# Side-chain replacements in an antibody Fv against a DUF4325 domain-containing protein

The target is a DUF4325 domain-containing protein from *Cellulomonas hominis*: MMISLIDETGPFAENKERAKSLRTRSILPAVKRGEDVTLDFDGVYLTTQSFVHALVATAIRDYDGLDHLVFKNCDPNVRSIIEIVVSYCQENWGEGVQTPEV

The starting Fv, with heavy (HC) and light (LC) chains each numbered sequentially, is: VH: EVQLQESGPSLVKPSQTLSLTCSVTGDSITNFIWNWIRKFPGNKLEYMGYISYSGDTYYSPSLKSRISITRDTSKNQHYLQLNSVTSEDTATYYCASILLGGGYYFQYWGQGTTLTVSS VL: DIVMTQSHKFMSTSVGHRVSITCKASQDIKSNLAWYQQKPGQSPKLLIYWASDRYTGVPDRFTGSGSGTDFTLTISNVQSEDLADYFCQQSYRLPFTFGGGTKLEIK

The two are predicted to dock like this:
């Protein structure tokens, strides 16, 4: 499965409600089926930790789904934010911890 | 309430550098993506570029060799510099903002400042 | 760059009537389209985003529709204060680009 982020967000992947929608409609169902999800960031110039967390955190933490997530065409600044969030999700973090802010 | 105000010269000579200031009140500039947009005589709007909440910049390709956008977070201001102006740069210049978490459209606009480039 | 075209530079109508302003994108932009209103002597004001969502405080007589390449702003029950330029803007790819505007006149 391939998701082009720009179709849902334009060049700024920062709206947390759009991330939650993609997570619910597409990412979680595919990860639960054991399918790979490619998240294509072509045309995305900016993102936030809260957007990326809303997009992928449940799949990584609750479904051990990191091996099913492929991040593609990420500019250095976008990649850096993704790496921060992925590392955050892989740590032993207490339940109820607030999501990262921008 | 967020308010934006452009300031700068109303007249600049050809080949000089235009420098404009956008002053922001009512919230910190770190909560927004800050854009410059200009409106030419004849009603055409042109997107110029942005400076982001983290200080990253984007410049439209047609302007990339002449434009610079910077900020001073302590003054809650951001700035447009346009080098080597010609009469084709005569326009009304707006600063406009995109609120983080709200989308990718311009929610707040300044009043605009009109620049004439003339000998 | 994505070219945004508003084929009618001027439109005229009367109070209480309905008018539709069109905007065409040179490529598929999905629903990444906004509409702005600019009254004489004022700055642009956001009306519609994501092709069809009304921004806060915008009267429900303003309706956005369309997707892909063809978009419409419909103003029902036109009021005298609706005298303005109306611009579409694609928010799909940088650089953002605007339509040439449609000036709505009220008779």
């Amino acid at each position: 499965m391939m998701i082009s982020l720009i179709d849902e967000t334009g060049p700024f992947a920062e709206n947390k409600e759009r991330a939650k929608s993609l997570r619910t409609r597409s990412i979680l169902p595919a990860v639960k089926r054991g399918e790979d999800v490619t998240l294509d960031f072509d045309g995305v110039y900016l993102t936030t930790q809260s957007f990326v967390h809303a997009l992928v955190a449940t799949a990584i933490r609750d479904y051990d789904g990191l091996d099913h997530l492929v991040f593609k065409n990420c500019d250095p600044n976008v990649r850096s934010i993704i790496e921060i969030v992925v590392s955050y999700c892989q740590e032993n973090w207490g339940e109820g911890v607030q999501t990262p802010e921008v | 309430e967020v308010q934006l105000q452009e300031s700068g010269p109303s007249l600049v000579k050809p080949s000089q550098t235009l420098s404009l200031t956008c002053s922001v009140t009512g919230d910190s500039i770190t909560n927004f993506i800050w854009n410059w947009i200009r409106k030419f005589p004849g009603n055409k709007l042109e997107y110029m570029g942005y400076i982001s909440y983290s200080g990253d910049t984007y410049y439209s390709p047609s302007l990339k060799s002449r434009i610079s956008i910077t900020r001073d977070t302590s003054k809650n201001q951001h700035y447009l510099q346009l080098n080597s102006v010609t009469s084709e740069d005569t326009a009304t210049y707006y600063c406009a903002s995109i609120l983080l978490g709200g989308g990718y459209y311009f929610q707040y606009w300044g009043q605009g400042t009109t620049l004439t480039v003339s000998s | 760059d994505i070219v945004m075209t508003q084929s009618h530079k001027f439109m005229s109508t009367s109070v209480g009537h309905r008018v539709s302003i069109t905007c065409k994108a040179s490529q598929d932009i999905k629903s990444n389209l906004a509409w702005y209103q600019q009254k004489p002597g004022q700055s642009p004001k956001l009306l519609i985003y994501w092709a069809s969502d009304r921004y806060t405080g915008v009267p429900d007589r303003f309706t956005g529709s369309g997707s892909g390449t063809d978009f419409t702003l419909t103003i029902s029950n036109v009021q005298s204060e609706d005298l303005a330029d109306y611009f579409c803007q694609q928010s799909y790819r940088l650089p953002f680009t605007f339509g040439g505007g449609t000036k709505l006149e009220i008779k």

Every structure and binding outcome here is a computational prediction, and none comes from measurement.

## Design 1: HC G103R

The HC G103R variant is predicted to engage the target about as strongly as the running best, the starting Fv. In CDR-H3, G103 only grazes target E14 and N15, whereas arginine brings a positive charge near the like-charged target R18. HC Y104 gains hydrogen bonds to target E14 and the F12 backbone, but HC I33, Y50 and S52 lose their packing against target L46. Gains and losses may cancel, and the replacement is not kept.

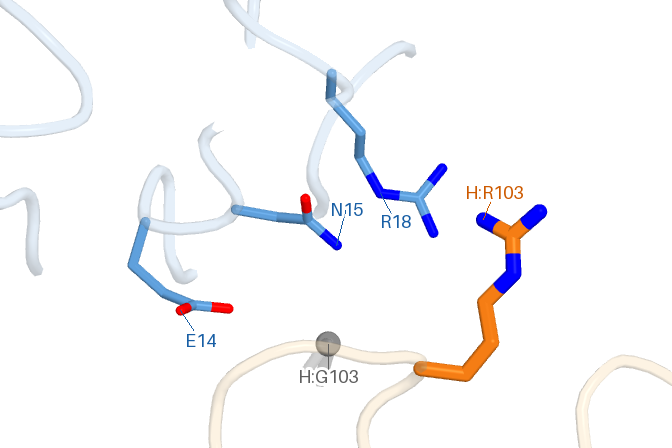
HC G103R near target E14, N15 and R18, with the old side chain gray, the new one orange and target residues blue. The close-ups each come from a single predicted structure, whose polar contacts are dashed; the discussion ignores those that don't recur across predictions.

## Design 2: HC Y53P+L100V and LC N32D+R93H

This combination is likely a large setback. Originally, HC Y53 and LC N32 hydrogen-bond to the backbones of target T47 and D7, respectively, HC L100 rests against target E14, and LC R93 packs against target I6 while forming a salt bridge with D42. The variant has no reliably modelled pose. Proline cannot replace the tyrosine's hydrogen bond, and aspartate may repel target D7, but no single cause can be isolated.

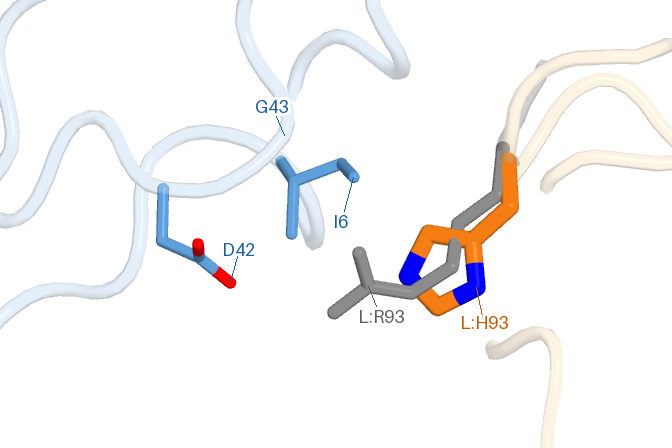
LC R93H with target I6, D42 and G43, the variant laid onto the earlier design's pose.

## Design 3: HC Y50S+Y53E+G101V and LC Y92F

Predicted binding for this variant is far weaker than that of the running best. The pose shifts, and HC S50 keeps the tyrosine's contact with target F12 but not with L46. HC E53 gives up the bond to target T47 and meets target E14, gaining a backbone hydrogen bond but pairing like charges. HC V101 loses glycine's backbone bonds to target E14 and N15, and LC F92 lacks the hydroxyl that bonded to target D7. New contacts elsewhere apparently fail to compensate.

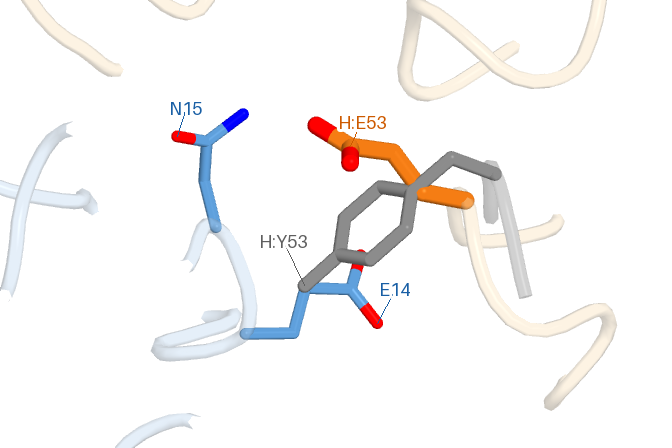
HC Y53E with target E14 and N15, the old binder laid onto the new pose.

## Design 4: HC L100F

The HC L100F variant engages the target about as strongly as the running best in the prediction. Leucine packs against target E14, while phenylalanine only brushes E14 and T48, and HC Y53 loses its bond to the target T47 backbone. This CDR-H3 position seems to tolerate a larger hydrophobic group without profiting from it, so leucine stays.

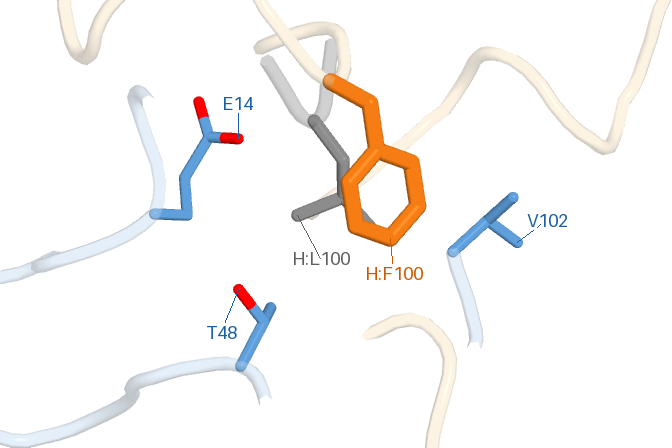
HC L100F with target E14, T48 and V102.

## Design 5: HC Y58L+I98H+Y104W and LC N32L

These replacements are likely a major setback. HC L58 and H98 preserve the contacts with target Y45 and F12, respectively. HC W104 leaves target T9 for P11, F12 and L46, while LC L32 trades a hydrogen bond to the target D7 backbone for contact with G10. HC Y50 and LC L94 both lose target F12. The bulky indole may crowd them out, although its effect is not tested separately.

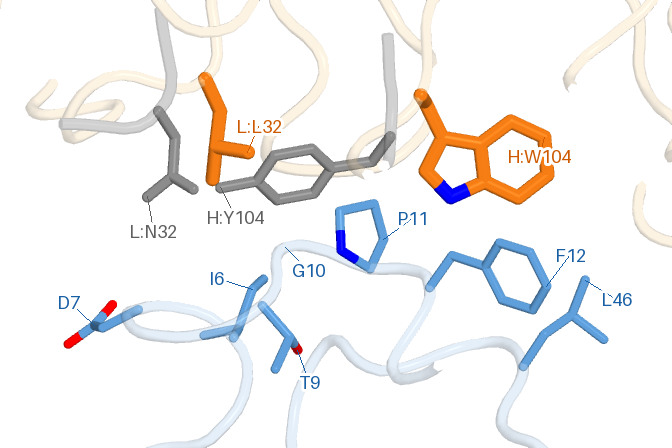
HC Y104W and LC N32L with target I6, D7, T9, G10, P11, F12 and L46.

## Design 6: HC L100N

With HC L100N, computed binding is much weaker than that of the running best. Leucine lies against target E14, but the asparagine variant yields no dependable pose from which to read contacts. Since phenylalanine is tolerated and the leucine-sized asparagine is not, nonpolar character probably matters more here than size.

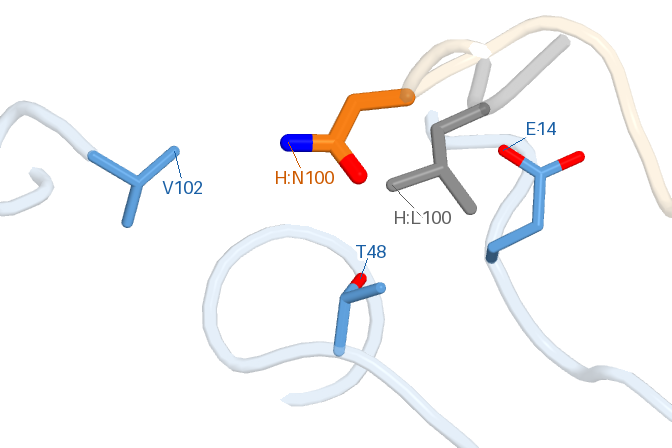
HC L100N with target E14, T48 and V102.

## Design 7: HC Y104N

The HC Y104N variant is predicted to engage the target more strongly than the running best. Tyrosine at this CDR-H3 position packs against target T9. Asparagine instead packs against target F12 and hydrogen-bonds to its backbone and to E14. A short amide plausibly suits this loop because it can satisfy exposed polar groups without crowding the residues around F12. This design becomes the running best.

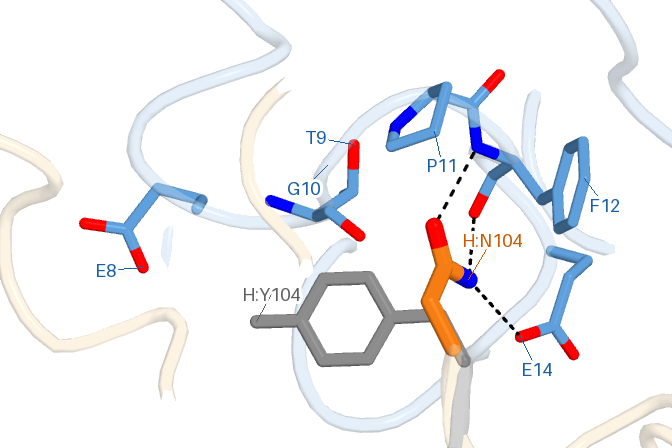
HC Y104N with target E8, T9, G10, P11, F12 and E14.

## Design 8: LC N32H

LC N32H is likely a wash. In CDR-L1, histidine keeps asparagine's hydrogen bond to the target D7 backbone and lays its ring against T9 in the same helix. Meanwhile, LC R93 loses its salt bridge with target D42, which may offset the added packing. The running best is unchanged.

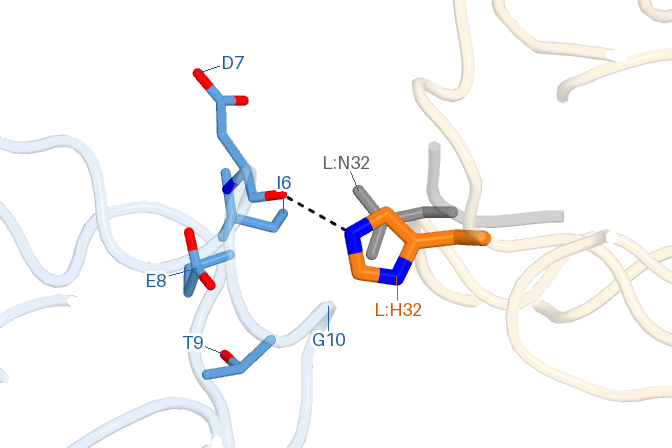
LC N32H with target I6, D7, E8, T9 and G10.

## Design 9: HC Y50F+L100D and LC Y92G+F96A

This variant's predicted binding falls far below that of the running best. No credible pose emerges. LC G92 and A96 remove rings that covered target I6 and D7, and P11 and F12, respectively. HC D100 puts an acid where leucine met target E14, while HC F50 retains the ring that lay against target F12 and L46. Lost packing and charge repulsion are both plausible causes.

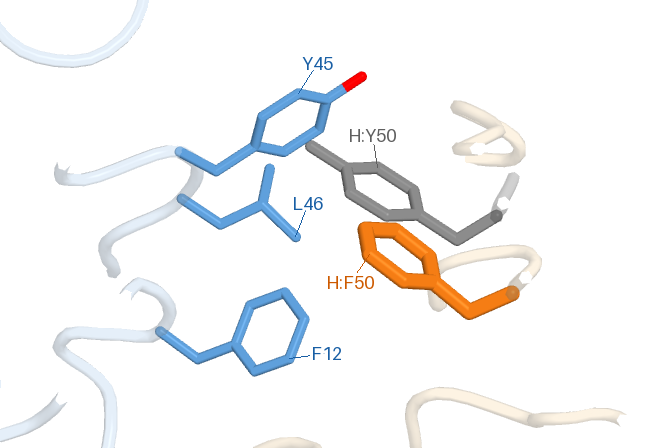
HC Y50F with target F12, Y45 and L46.

## Design 10: LC L94Y

The LC L94Y variant is expected to engage the target far less strongly than the running best. In CDR-L3, leucine touches target P11, F12 and Y45, whereas tyrosine reaches only P11 and Y45. HC Y50 and LC F96 also lose target F12, although HC Y53 picks it up. The larger ring probably disturbs how the two chains close around F12.

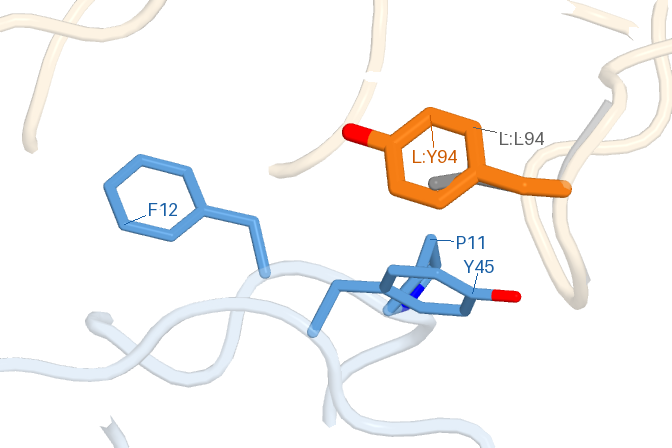
LC L94Y with target P11, F12 and Y45.

## Design 11: HC G102H+N104M and LC K30Y+N32K

This set is likely a severe setback. HC M104 still packs against target F12 but loses asparagine's hydrogen bonds, and HC H102 is as peripheral as the glycine was. LC Y30 adds a bond to target D7, and LC K32 adds a bond to the target E8 backbone and contact with T9. However, LC W50 leaves target R18 and LC Y92 stops packing against D7. Losing the HC N104 amide may contribute, but the replacements cannot be separated.

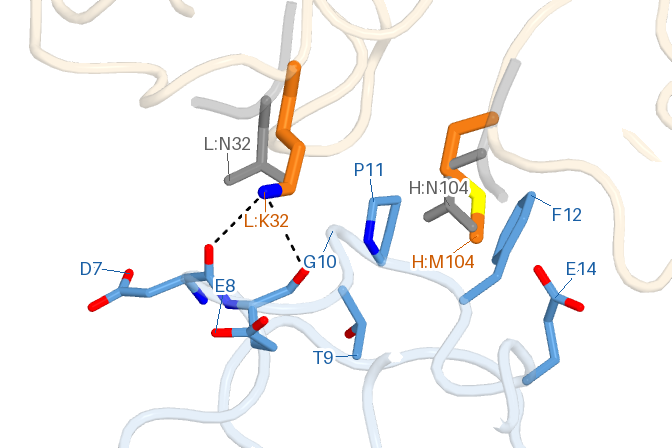
HC N104M and LC N32K with target D7, E8, T9, G10, P11, F12 and E14.

## Design 12: HC Y50W

For HC Y50W, modelled binding is weaker than that of the running best. In CDR-H2, tryptophan keeps tyrosine's packing against target F12 and L46 and extends to Y45. The contacts do not explain the decline, though the larger ring may fit less comfortably.

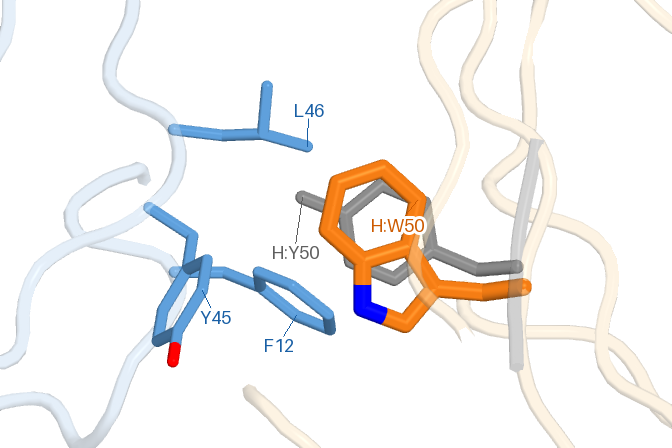
HC Y50W with target F12, Y45 and L46.

## Design 13: LC F96L

The LC F96L variant is predicted to hold the target about as well as the running best. Phenylalanine in CDR-L3 packs against target P11 and F12, whereas leucine merely skims P11, and HC D56 gains contact with target L46. The ring seems dispensable when a smaller hydrophobic group takes its place, but the replacement is not adopted.

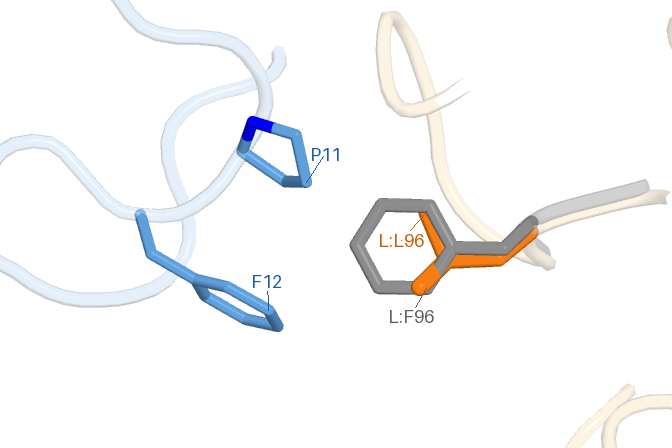
LC F96L with target P11 and F12.

## Design 14: HC L99E

HC L99E likely makes little difference and is not retained. Both leucine and glutamate make only marginal contact with target E14. This CDR-H3 side chain probably lies too far from the target for the new charge to matter.

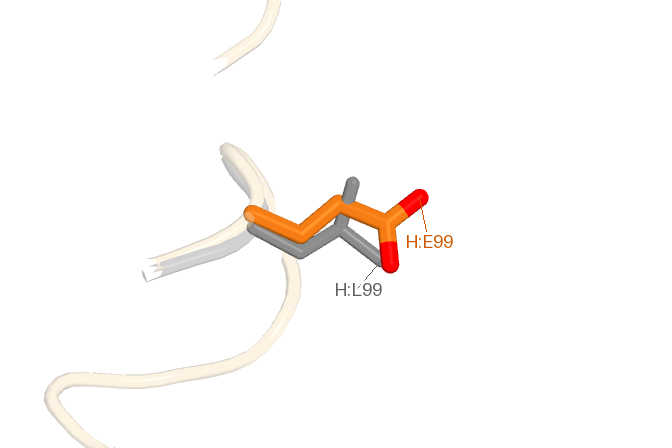
HC L99E, with no target residue close enough to be drawn.

## Design 15: LC L94N

Binding of the LC L94N variant is predicted to be much weaker than that of the running best. Asparagine keeps leucine's contacts with target P11 and Y45 but loses F12, as tyrosine does in design 10. Because both a larger ring and a similarly sized amide fare poorly, the site appears to need leucine's shape as well as its hydrophobicity.

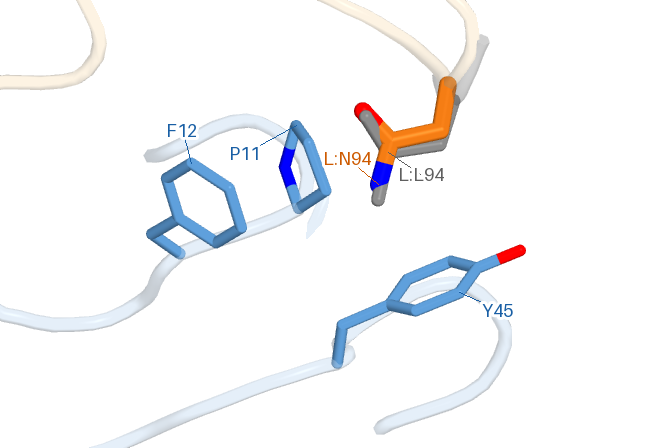
LC L94N with target P11, F12 and Y45.

## Design 16: LC K30R

The LC K30R variant engages the target about as strongly as the running best in the model. Arginine in CDR-L1 keeps lysine's packing against target D7 and adds a salt bridge to it, while LC W50 gains contact with target E8. Competition from water may leave the ion pair worth little, and lysine stays.

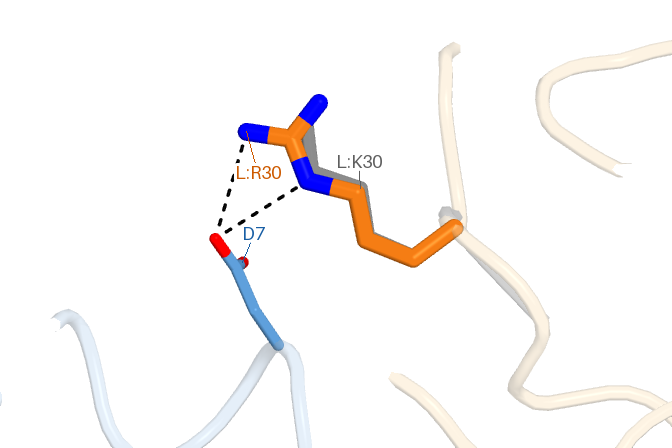
LC K30R with target D7.

## Design 17: HC D56L+L100V+Q107D and LC N32H

This combination is likely an improvement, and it becomes the running best. In CDR-H2, L56 packs against target N77, which aspartate hardly reached. HC V100 remains nonpolar but only grazes target E14 and T48, while HC Y53 now packs against and hydrogen-bonds to E14. HC position 107 makes no lasting target contact before or after. LC H32 keeps the bond to the target D7 backbone, adds another to the I6 backbone and packs against T9. Since LC N32H alone is neutral, the gain presumably depends on the other replacements or on their combination.

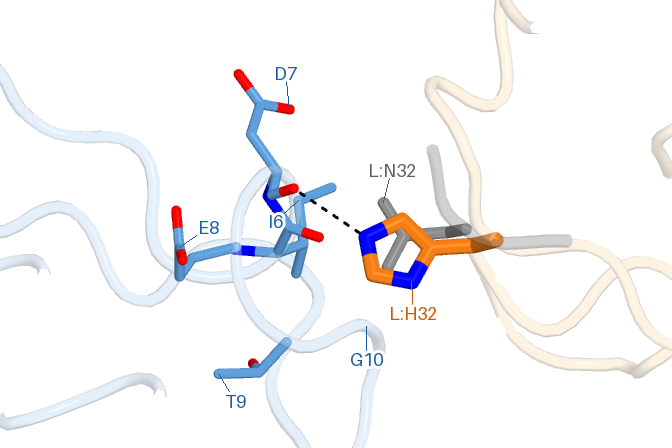
LC N32H with target I6, D7, E8, T9 and G10.

## Design 18: HC I33L+Y50H+N104I and LC L94F

Here, predicted binding is far weaker than that of the running best. HC L33 keeps target F12 but loses L46, and HC H50 leaves both to bond with target Y45. HC I104 packs against target G10, P11 and F12 but cannot make asparagine's hydrogen bond to the F12 backbone. LC F94 loses target F12, and HC Y53 loses target E14. The pattern suggests a disrupted fit around F12 and L46, without singling out any replacement.

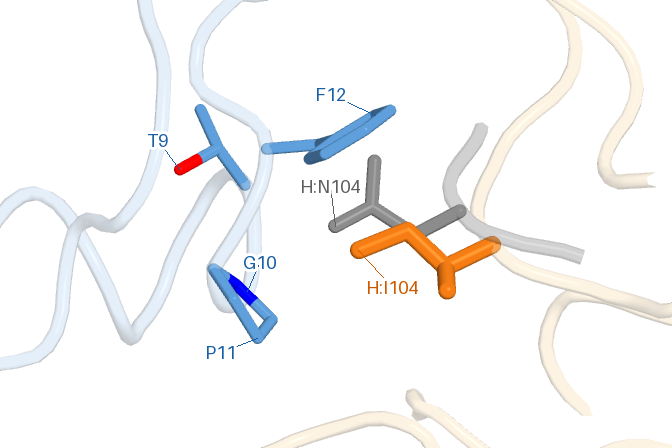
HC N104I with target T9, G10, P11 and F12.

## The best design and what the target favors

Design 17 is the best overall, carrying HC D56L+L100V+Y104N+Q107D and LC N32H. Its interface is modelled with confidence, and its predicted binding is far stronger than that of the starting Fv.

Its sequence is: VH: EVQLQESGPSLVKPSQTLSLTCSVTGDSITNFIWNWIRKFPGNKLEYMGYISYSGLTYYSPSLKSRISITRDTSKNQHYLQLNSVTSEDTATYYCASILVGGGNYFDYWGQGTTLTVSS VL: DIVMTQSHKFMSTSVGHRVSITCKASQDIKSHLAWYQQKPGQSPKLLIYWASDRYTGVPDRFTGSGSGTDFTLTISNVQSEDLADYFCQQSYRLPFTFGGGTKLEIK

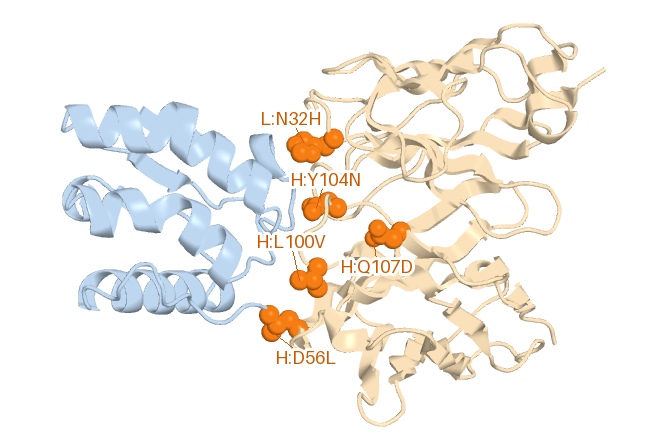
The whole final complex, with the target pale blue, the binder pale orange and side chains that differ from the start as orange spheres.

The predictions favor a close hydrophobic fit around the target loop residues P11, F12, Y45 and L46, supplied by HC I33, Y50, Y58 and I98 and LC L94 and F96. Leucine is preferred at LC 94 and tyrosine over tryptophan at HC 50, while LC 96 accepts phenylalanine or leucine. Beside this patch, they favor a small amide at HC 104 that can bond to the target F12 backbone, the only replacement to help on its own.

Near target E14, they favor a nonpolar residue at HC 100. The best design also retains HC G101 and Y53 as hydrogen-bond partners and places HC L56 against target N77, although none of these is tested alone. Along the target I6–T9 helix, asparagine or histidine at LC 32 bonds to the backbone, with LC Y92 and a basic residue at LC 30 meeting D7.

The predictions argue against extra bulk at HC 50 or LC 94 and against polar side chains at HC 100 or LC 94. Added charge at HC 99 or 103 and a new salt bridge to target D7 bring no predicted benefit.